Engineer: The target is a MafI family immunity protein from Bacteroidota, and the binder is a 63-residue minibinder.

Target sequence: MINEILTLDDVKQFAKELISEGLSFHPDDDFHDYVNLETKEPTYSEEEAGLRNKLMDKCFEICEQEDVDIYTLMMEEFLLETGLNKIIPLPSNE

Starting binder: QKFRRRLTKKELARLSREETKKIIKIILEEKHGVDDEEVDKYIDRLSLNQLRFLLFFLYIVLQ

Structure prediction before any mutation:
């Protein structure tokens, strides 16, 4: 897992890594609240969830600094990783 | 501008997987003209959380 968010490319990489883990997150979610649907156990330890929350907070900061809509950016990465970009035209030209 | 209103995880959790897929297909057919069978090729492999994220995006952001 990427451990620092300094650029928009880092934001995209963080999203890509979350999606590759099979987790489809919502940027507003608290990672402490994610559960494995089969076992009903928390997906992340307290420390892992805290780190991921901090990384997401940094993603919000970087996107705000760059005047980028974080929700659109994260969804674009989701659509690319799942192939849905081929049937959903996005305002950002993907 | 930033998004001003989002559906919460709790609001989306009331929908079953099949209800979520059905709404996604309705939106994509109406907005982009993609038929249900083509959409199914992509969404049948998605987890419930991925479907909910997609529905949130289509319902809130692209609407």
């Amino acid at each position: 897992m990427i451990n620092e968010i300094l650029t928009l490319d880092d934001v995209k990489q963080f999203a890509k890594e979350l999606i590759s883990e099979g987790l489809s997150f919502h940027p507003d979610d608290d990672f402490h609240d994610y559960v494995n649907l089969e076992t009903k156990e928390p997906t992340y330890s307290e420390e892992e969830a805290g780190l991921r929350n901090k990384l997401m907070d940094k993603c919000f900061e970087i996107c705000e600094q760059e005047d980028v809509d974080i929700y659109t950016l994260m969804m674009e990465e989701f659509l690319l990783e799942t192939g849905l970009n081929k049937i959903i035209p996005l305002p950002s030209n993907e | 501008q930033k998004f001003r209103r989002r559906l919460t995880k709790k609001e989306l959790a009331r929908l079953s997987r099949e209800e979520t897929k059905k709404i996604i297909k309705i939106i994509l057919e109406e907005k982009h003209g993609v038929d249900d069978e083509e959409v199914d090729k992509y969404i049948d492999r998605l987890s419930l959380n991925q479907l909910r994220f997609l529905l949130f995006f289509l319902y809130i952001v692209l609407q």

Where do they meet?

Analyst: Binder helix 4 lies against the target's hydrophobic M74, M75, F78 and L84 and the loop carrying S24, H26 and P27. Binder helices 2 and 3 cover target I87, I88 and P89. Every structure and every shift in binding here is computed rather than measured.

Engineer: Do the binder changes V34W, in a loop, and N49Y, in helix 4, do anything to binding?

Analyst: Not really, the prediction is neutral. W34 keeps valine's contact with target I87 and adds a hydrogen bond to its backbone. N49 only grazes target S24, whereas Y49 rests against target Y34 and L37. The extra contacts bring no evident benefit, so the starting binder remains the working design.

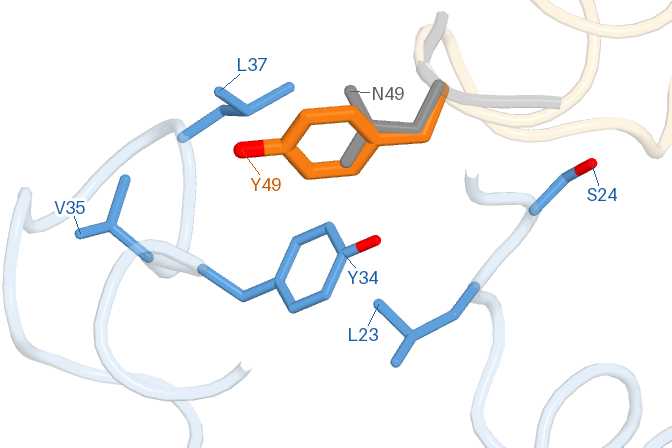
N49Y near target S24, Y34 and L37, with the old side chain gray, the new one orange and target residues blue. In every panel, a dashed line is a polar contact in that particular model; some don't hold up in repeat predictions, and the text doesn't count them.

Engineer: Gain, loss or no change from L28V in helix 2 with V61R in helix 4?

Analyst: A large predicted gain. The smaller V28 still touches target I88. V61 has no lasting partner, but the long, positive R61 forms a salt bridge with target E94. Binder K9 and R17 also gain bridges to target D28 and E38. Charge pairing with this acidic target plausibly helps, though neither change is tested alone. Both enter the working design.

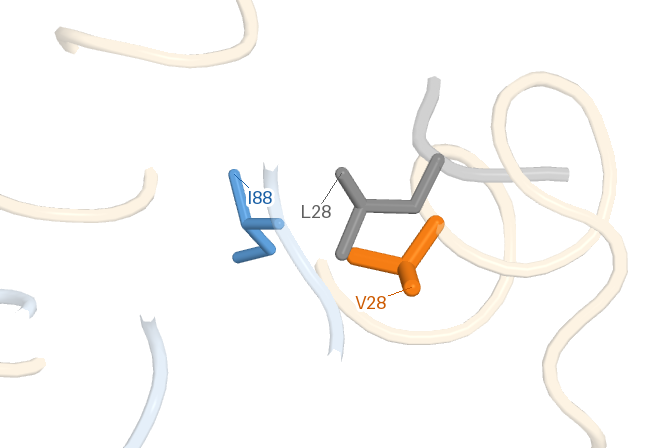
L28V beside target I88.

Engineer: With Q50M and R52E, both in helix 4, would the binder hold on more firmly?

Analyst: No, less firmly, by prediction. Methionine keeps Q50's contacts with target G22 and F78 but cannot replace its hydrogen bonds to the backbone of target I19 and L23. Position 52 touches target L37 either way, while binder K9 loses its salt bridge. Lost polar bonds and added negative charge may both matter. Neither change is kept.

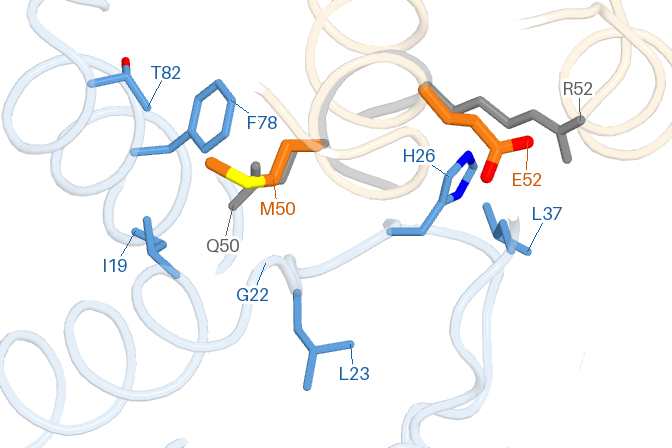
Q50M and R52E with target I19, G22, L23, L37 and F78.

Engineer: True or false: K9E in helix 1 with Q50F would boost affinity.

Analyst: False; predicted affinity drops sharply. E9 loses lysine's bridge to target D28, which probably repels it. F50 trades the backbone hydrogen bonds for packing against target S24, M75 and F78, and binder R17 loses its bridge too. The working design stands.

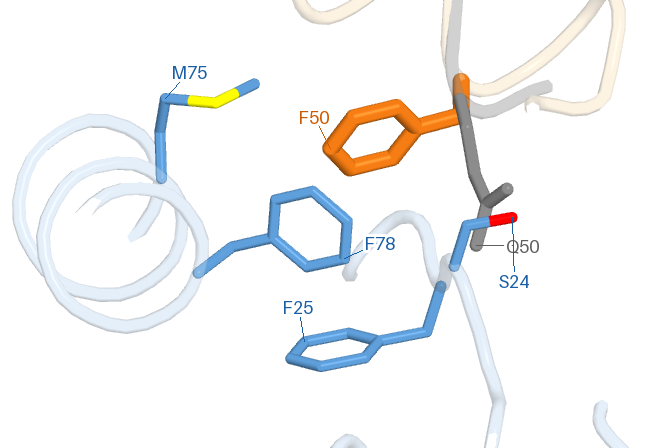
Q50F among target S24, F25, M75 and F78, with the old binder laid onto the new pose.

Engineer: Does pairing R45V, in the loop before helix 4, with L58A in that helix affect binding?

Analyst: Yes, it greatly weakens predicted binding, and no reliable arrangement of the complex emerges. In the working design, R45 hydrogen-bonds to the backbone of target T82 and L58 touches target I88. Valine's side chain cannot make that bond, and alanine may leave a gap. Both are dropped.

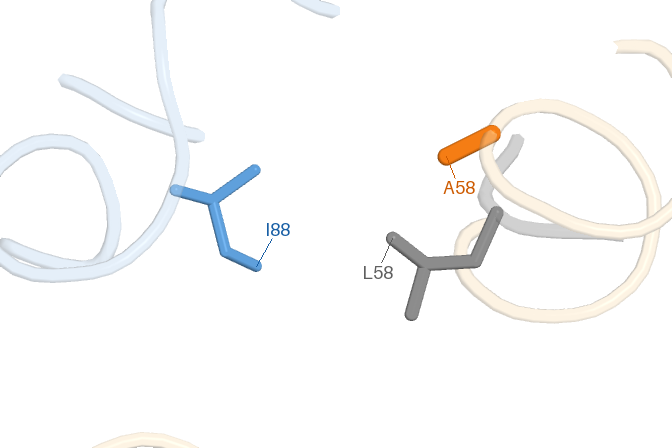
L58A near target I88, with the variant laid onto the earlier design's pose.

Engineer: Is H32L in helix 2 with L54P in helix 4 a gain, a loss or neither?

Analyst: A large predicted loss, with the binder's placement uncertain. Beforehand, H32 meets target P89, and L54 sits against target F78 and L84. Proline lacks the backbone hydrogen a helix needs, so it may distort helix 4, although H32L could contribute. Neither carries forward.

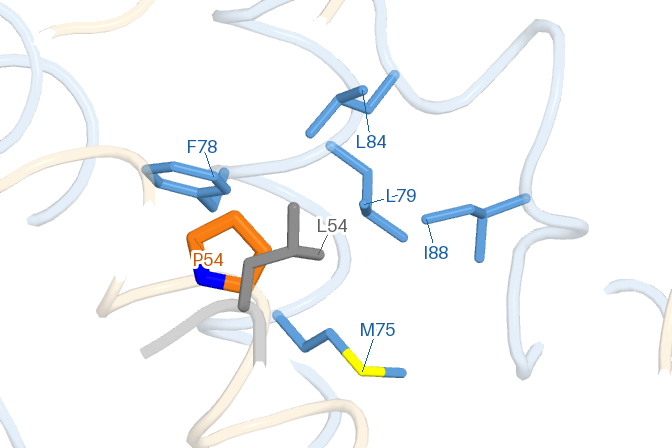
L54P with target M75, F78, L79, L84 and I88.

Engineer: Would L46K in the loop and L48F in helix 4 give a firmer hold?

Analyst: No, a far weaker one is expected, with no dependable structure to inspect. The original L46 lies against target F78 and T82, and L48 against target L37 and E38. A charge beside the target's aromatic ring could be costly, as could extra bulk at 48. Both leucines stay.

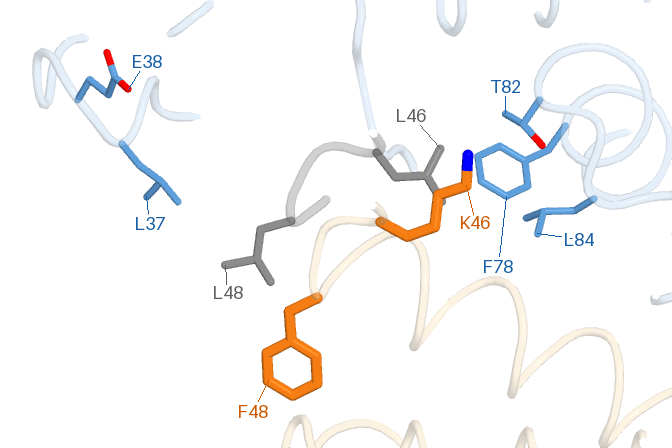
L46K and L48F with target L37, E38, F78 and T82.

Engineer: True or false: R6M, in the loop before helix 1, with F53Q in helix 4 would raise affinity.

Analyst: True, predicted affinity goes up. Q53 gives up phenylalanine's contacts with target M74 and M75, keeps S24, F25 and F78, and hydrogen-bonds to the backbone of F25. R6 has no stable partner, while M6 settles against target P27 and Y71.

The binder also shifts. Its R4 bridges to target D69, its L7 backbone bonds to target H26, and its K9 bridge moves from target D28 to D29, though R17's is lost. The pair seems to fit the target's loop better, and both join the working design.

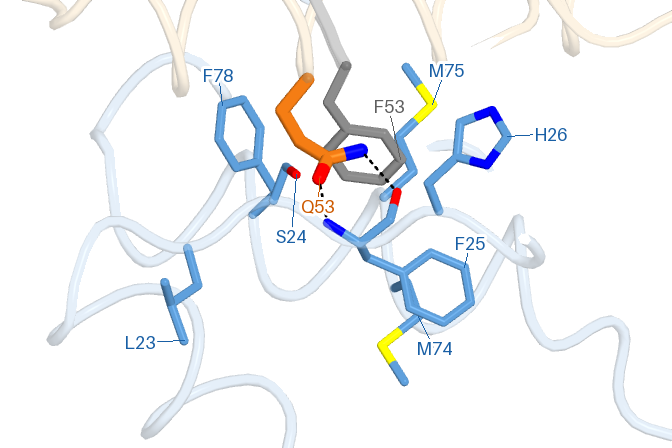
F53Q among target S24, F25, M74, M75 and F78.

Engineer: Do K9N and Q53I make any difference to binding?

Analyst: Yes, modelled binding is much weaker. The short, neutral N9 only brushes target D29, losing the salt bridge. I53 stays against target S24 and F25 but loses F78 and the hydrogen bond. Binder M6 and L7 lose their contacts too, suggesting that these interactions support one another. The working design is unchanged.

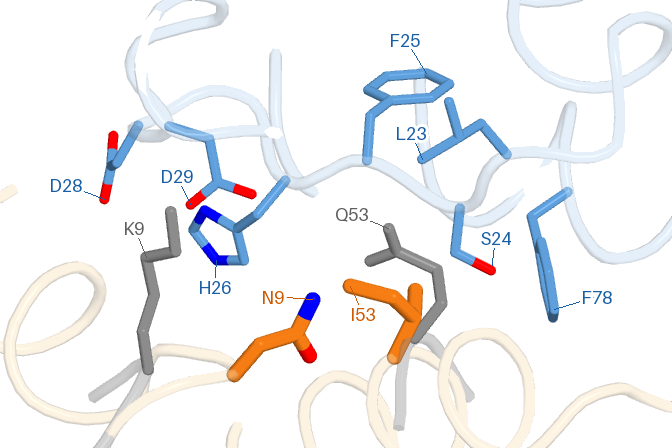
Q53I and K9N with target S24, F25, D28, D29 and F78.

Engineer: Gain, loss or no change from Y42N in helix 3 and F57G in helix 4?

Analyst: A heavy predicted loss, with no trustworthy binding position. Y42 covers target L84, K86 and I87, while F57 contacts target F25, M74, M75 and F78. Removing both rings probably strips away much hydrophobic packing, and glycine may loosen the helix. Both rings stay.

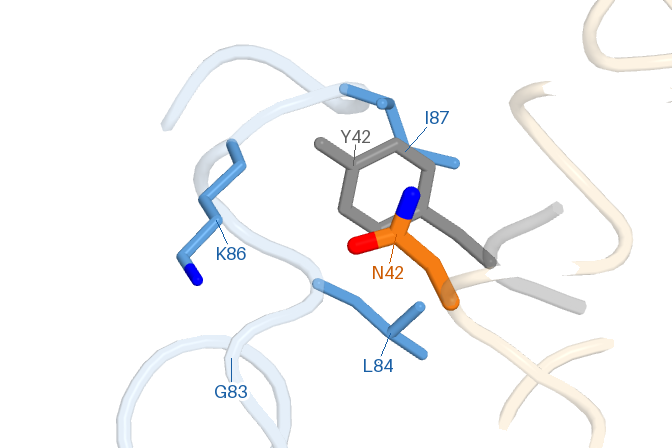
Y42N beside target G83, L84, K86 and I87.

Engineer: If helix 4 carried F56Y and L58M, would the binder grip more tightly?

Analyst: No, far less tightly in the prediction, which cannot place it reliably. F56 sits against target H26, P27 and Y71, and L58 now only skims target M75 and I88. Tyrosine's hydroxyl might fit poorly, but the contacts do not explain so large an effect. The pair is discarded.

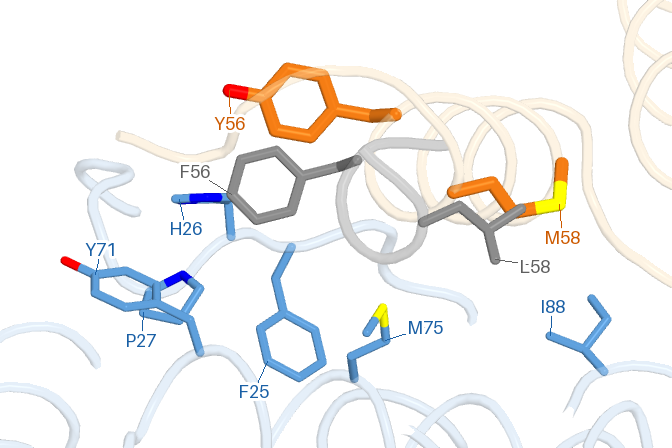
F56Y and L58M with target H26, P27, Y71, M75 and I88.

Engineer: True or false: T8W, just before helix 1, with I60L in helix 4 would improve affinity.

Analyst: False; computed affinity goes down. W8 loses threonine's faint contact with target H26, and L60 loses isoleucine's packing against target Y71. The binder shifts, regaining its R17 bridge but losing the contacts of R4 and M6, apparently a poor trade. Neither change is adopted.

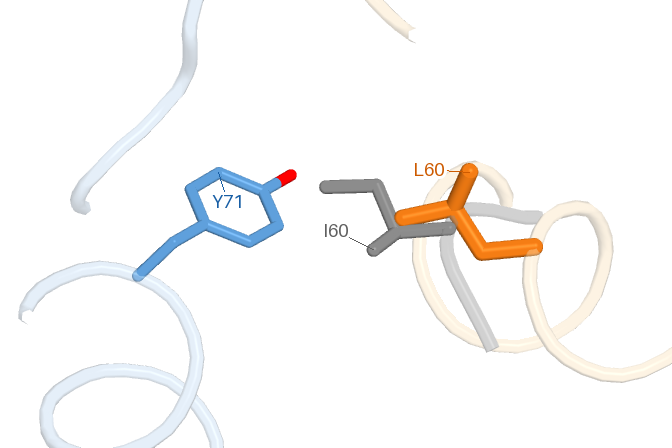
I60L beside target Y71.

Engineer: Does Y42L with L54V do anything to binding?

Analyst: Yes, predicted binding weakens greatly, and the complex's geometry is unresolved. Y42 and L54 both contact target L84, with L54 also meeting F78. The replacements are hydrophobic but smaller, so size and shape may matter here, as may valine's poorer fit to helices. The working design stands.

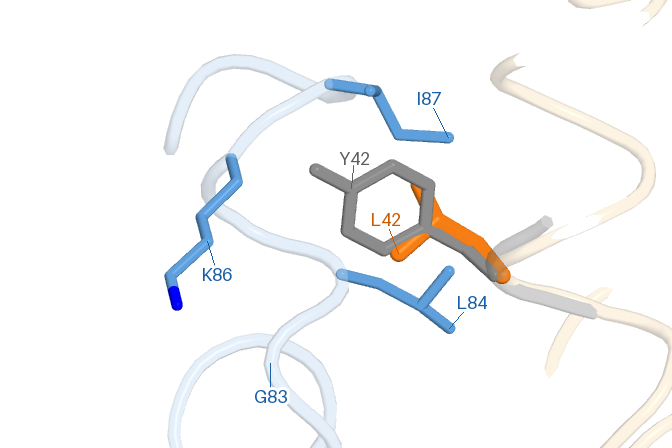
Y42L near target L84, K86 and I87, with the variant laid onto the earlier design's pose.

Engineer: Gain, loss or no change from the loop change L7H with F56Y?

Analyst: A large computed loss. H7 lacks leucine's backbone bond to target H26. Y56 keeps target H26 but loses P27 and Y71, and binder R4 and M6 disengage. Both designs containing F56Y fare badly, which casts suspicion on the hydroxyl without isolating it. Neither change is kept.

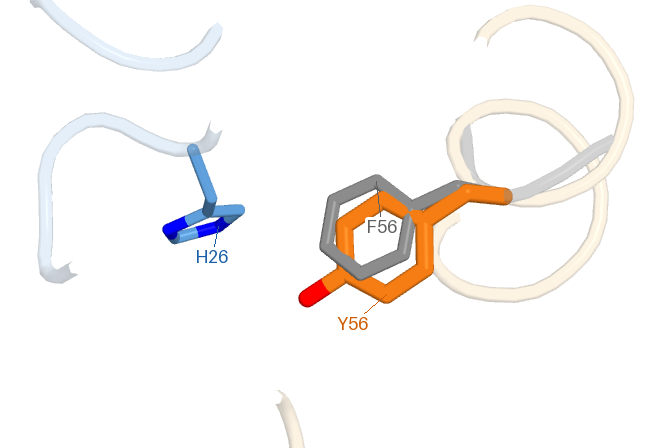
F56Y beside target H26, with the old binder laid onto the new pose.

Engineer: Would H32N and R61K make the binder hold more firmly?

Analyst: No, it is predicted to hold about as firmly as before. N32 keeps target P89 but loses I88. R61 at this stage touches target M75 and P91 and bonds to the backbone of P89. K61 keeps M75 and bridges to target E94, which may compensate. The working design retains H32 and R61.

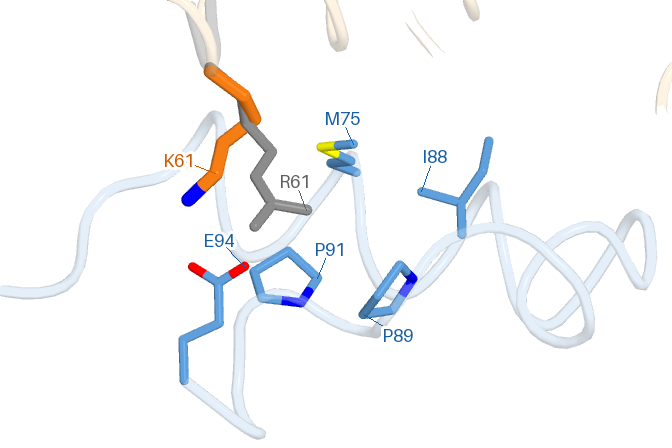
R61K with target M75, P89, P91 and E94.

Engineer: True or false: L7Y with Y42K would boost affinity.

Analyst: False; expected affinity falls steeply, with no convincing bound structure. L7 bonds to target H26 through its backbone, so the effect of a new side chain is unclear. Lysine at 42 replaces a ring lying against target L84, K86 and I87, and might be repelled by K86. Both are set aside.

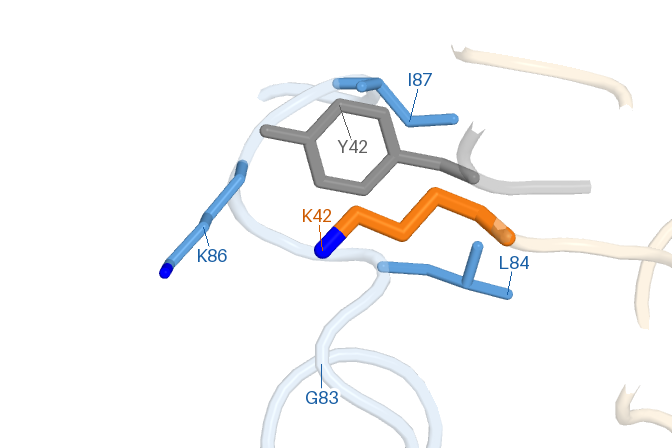
Y42K near target L84, K86 and I87.

Engineer: Do R4V, in the opening loop, and R61E alter binding?

Analyst: Yes, they are predicted to weaken it greatly. V4 cannot keep arginine's bridge to target D69. E61 still touches target M75 but loses P91 and the bond to P89's backbone. Glutamate probably suits the neighborhood of target E94 poorly, though the two effects cannot be separated. Both arginines stay.

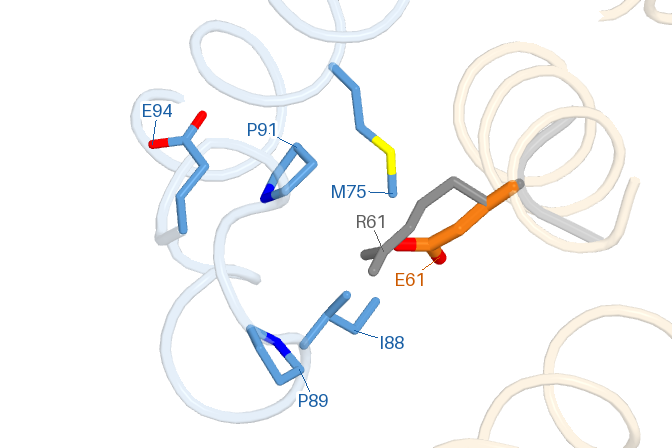
R61E with target M75, P89, P91 and E94.

Engineer: Is L12E in helix 1 with Y42E a gain, a loss or neither?

Analyst: A predicted loss. E12 turns a glancing contact with target H26 into a hydrogen bond, but E42 keeps only target I87, losing L84 and K86. Binder K9 finds new partners while giving up its bridge to target D29. The losses seem to outweigh the additions, and the working design stands.

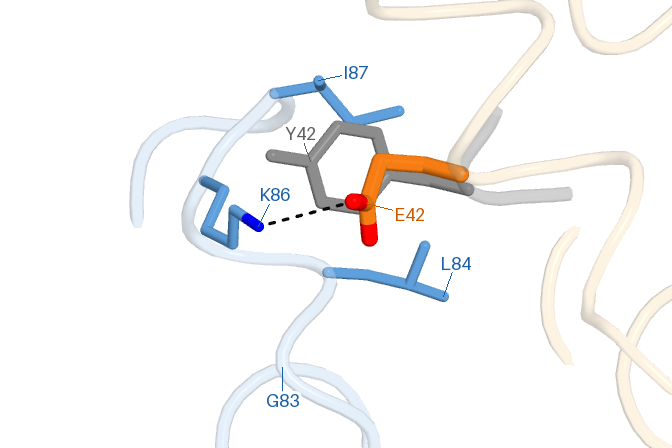
Y42E beside target L84, K86 and I87.

Engineer: With R45G and Q50I, would the hold be firmer?

Analyst: No, the modelled hold is about the same. G45 loses the bond to target T82's backbone, so that bond looks dispensable. I50 keeps target F78 and adds G22. Q50 already lacks its earlier hydrogen bonds in this working design, which may explain why replacing it is tolerated here. Neither change is adopted.

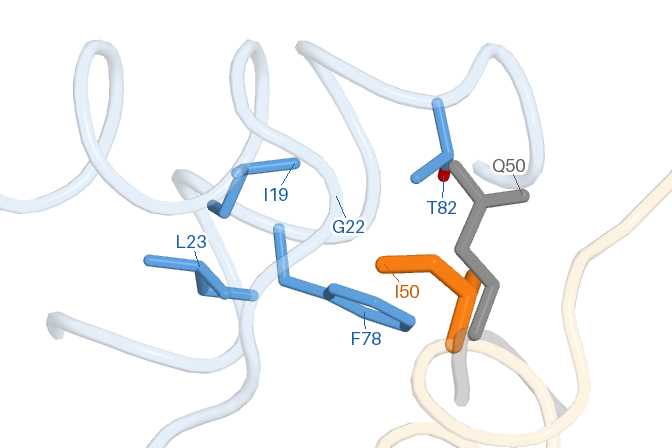
Q50I with target I19, G22, L23, F78 and T82.

Engineer: Which design comes out best overall?

Analyst: The one carrying R6M, L28V, F53Q and V61R. It is predicted to bind far better than the start, with a confidently modelled interface.

Final binder: QKFRRMLTKKELARLSREETKKIIKIIVEEKHGVDDEEVDKYIDRLSLNQLRQLLFFLYIRLQ

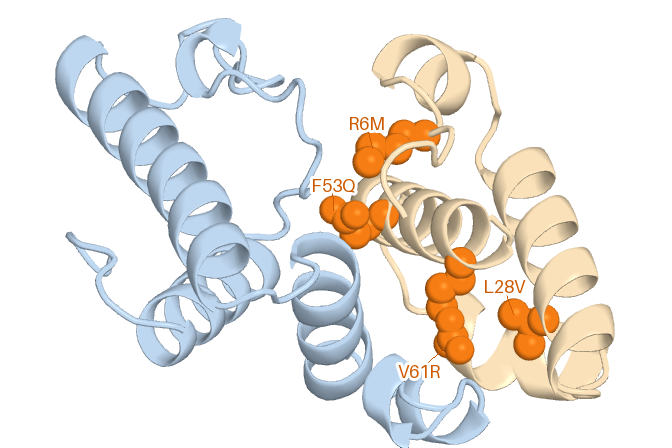
The whole final complex, with the target pale blue, the binder pale orange and side chains that differ from the start as orange spheres.

Engineer: What does this target want from a binder?

Analyst: The predictions favor a hydrophobic center with well-placed polar groups around it, though paired changes make each position's role an inference. Binder L54 and F57 cover the patch around target F78, with L46 alongside. Aromatic Y42 suits target L84, K86 and I87, while nonpolar M6, F56 and I60 gather around target Y71.

At binder position 53, they favor an amide that can bond to target F25's backbone. Positive side chains suit the acidic edges: R4 by target D69, K9 by D28 and D29, and arginine or lysine at 61 near P89 and E94. Binder positions 32, 34, 45, 49 and 50 each tolerate at least one replacement.

The predictions argue against negative charge at binder positions 9 and 61, smaller or charged residues in the hydrophobic center, proline or glycine within helix 4, and tyrosine at 56.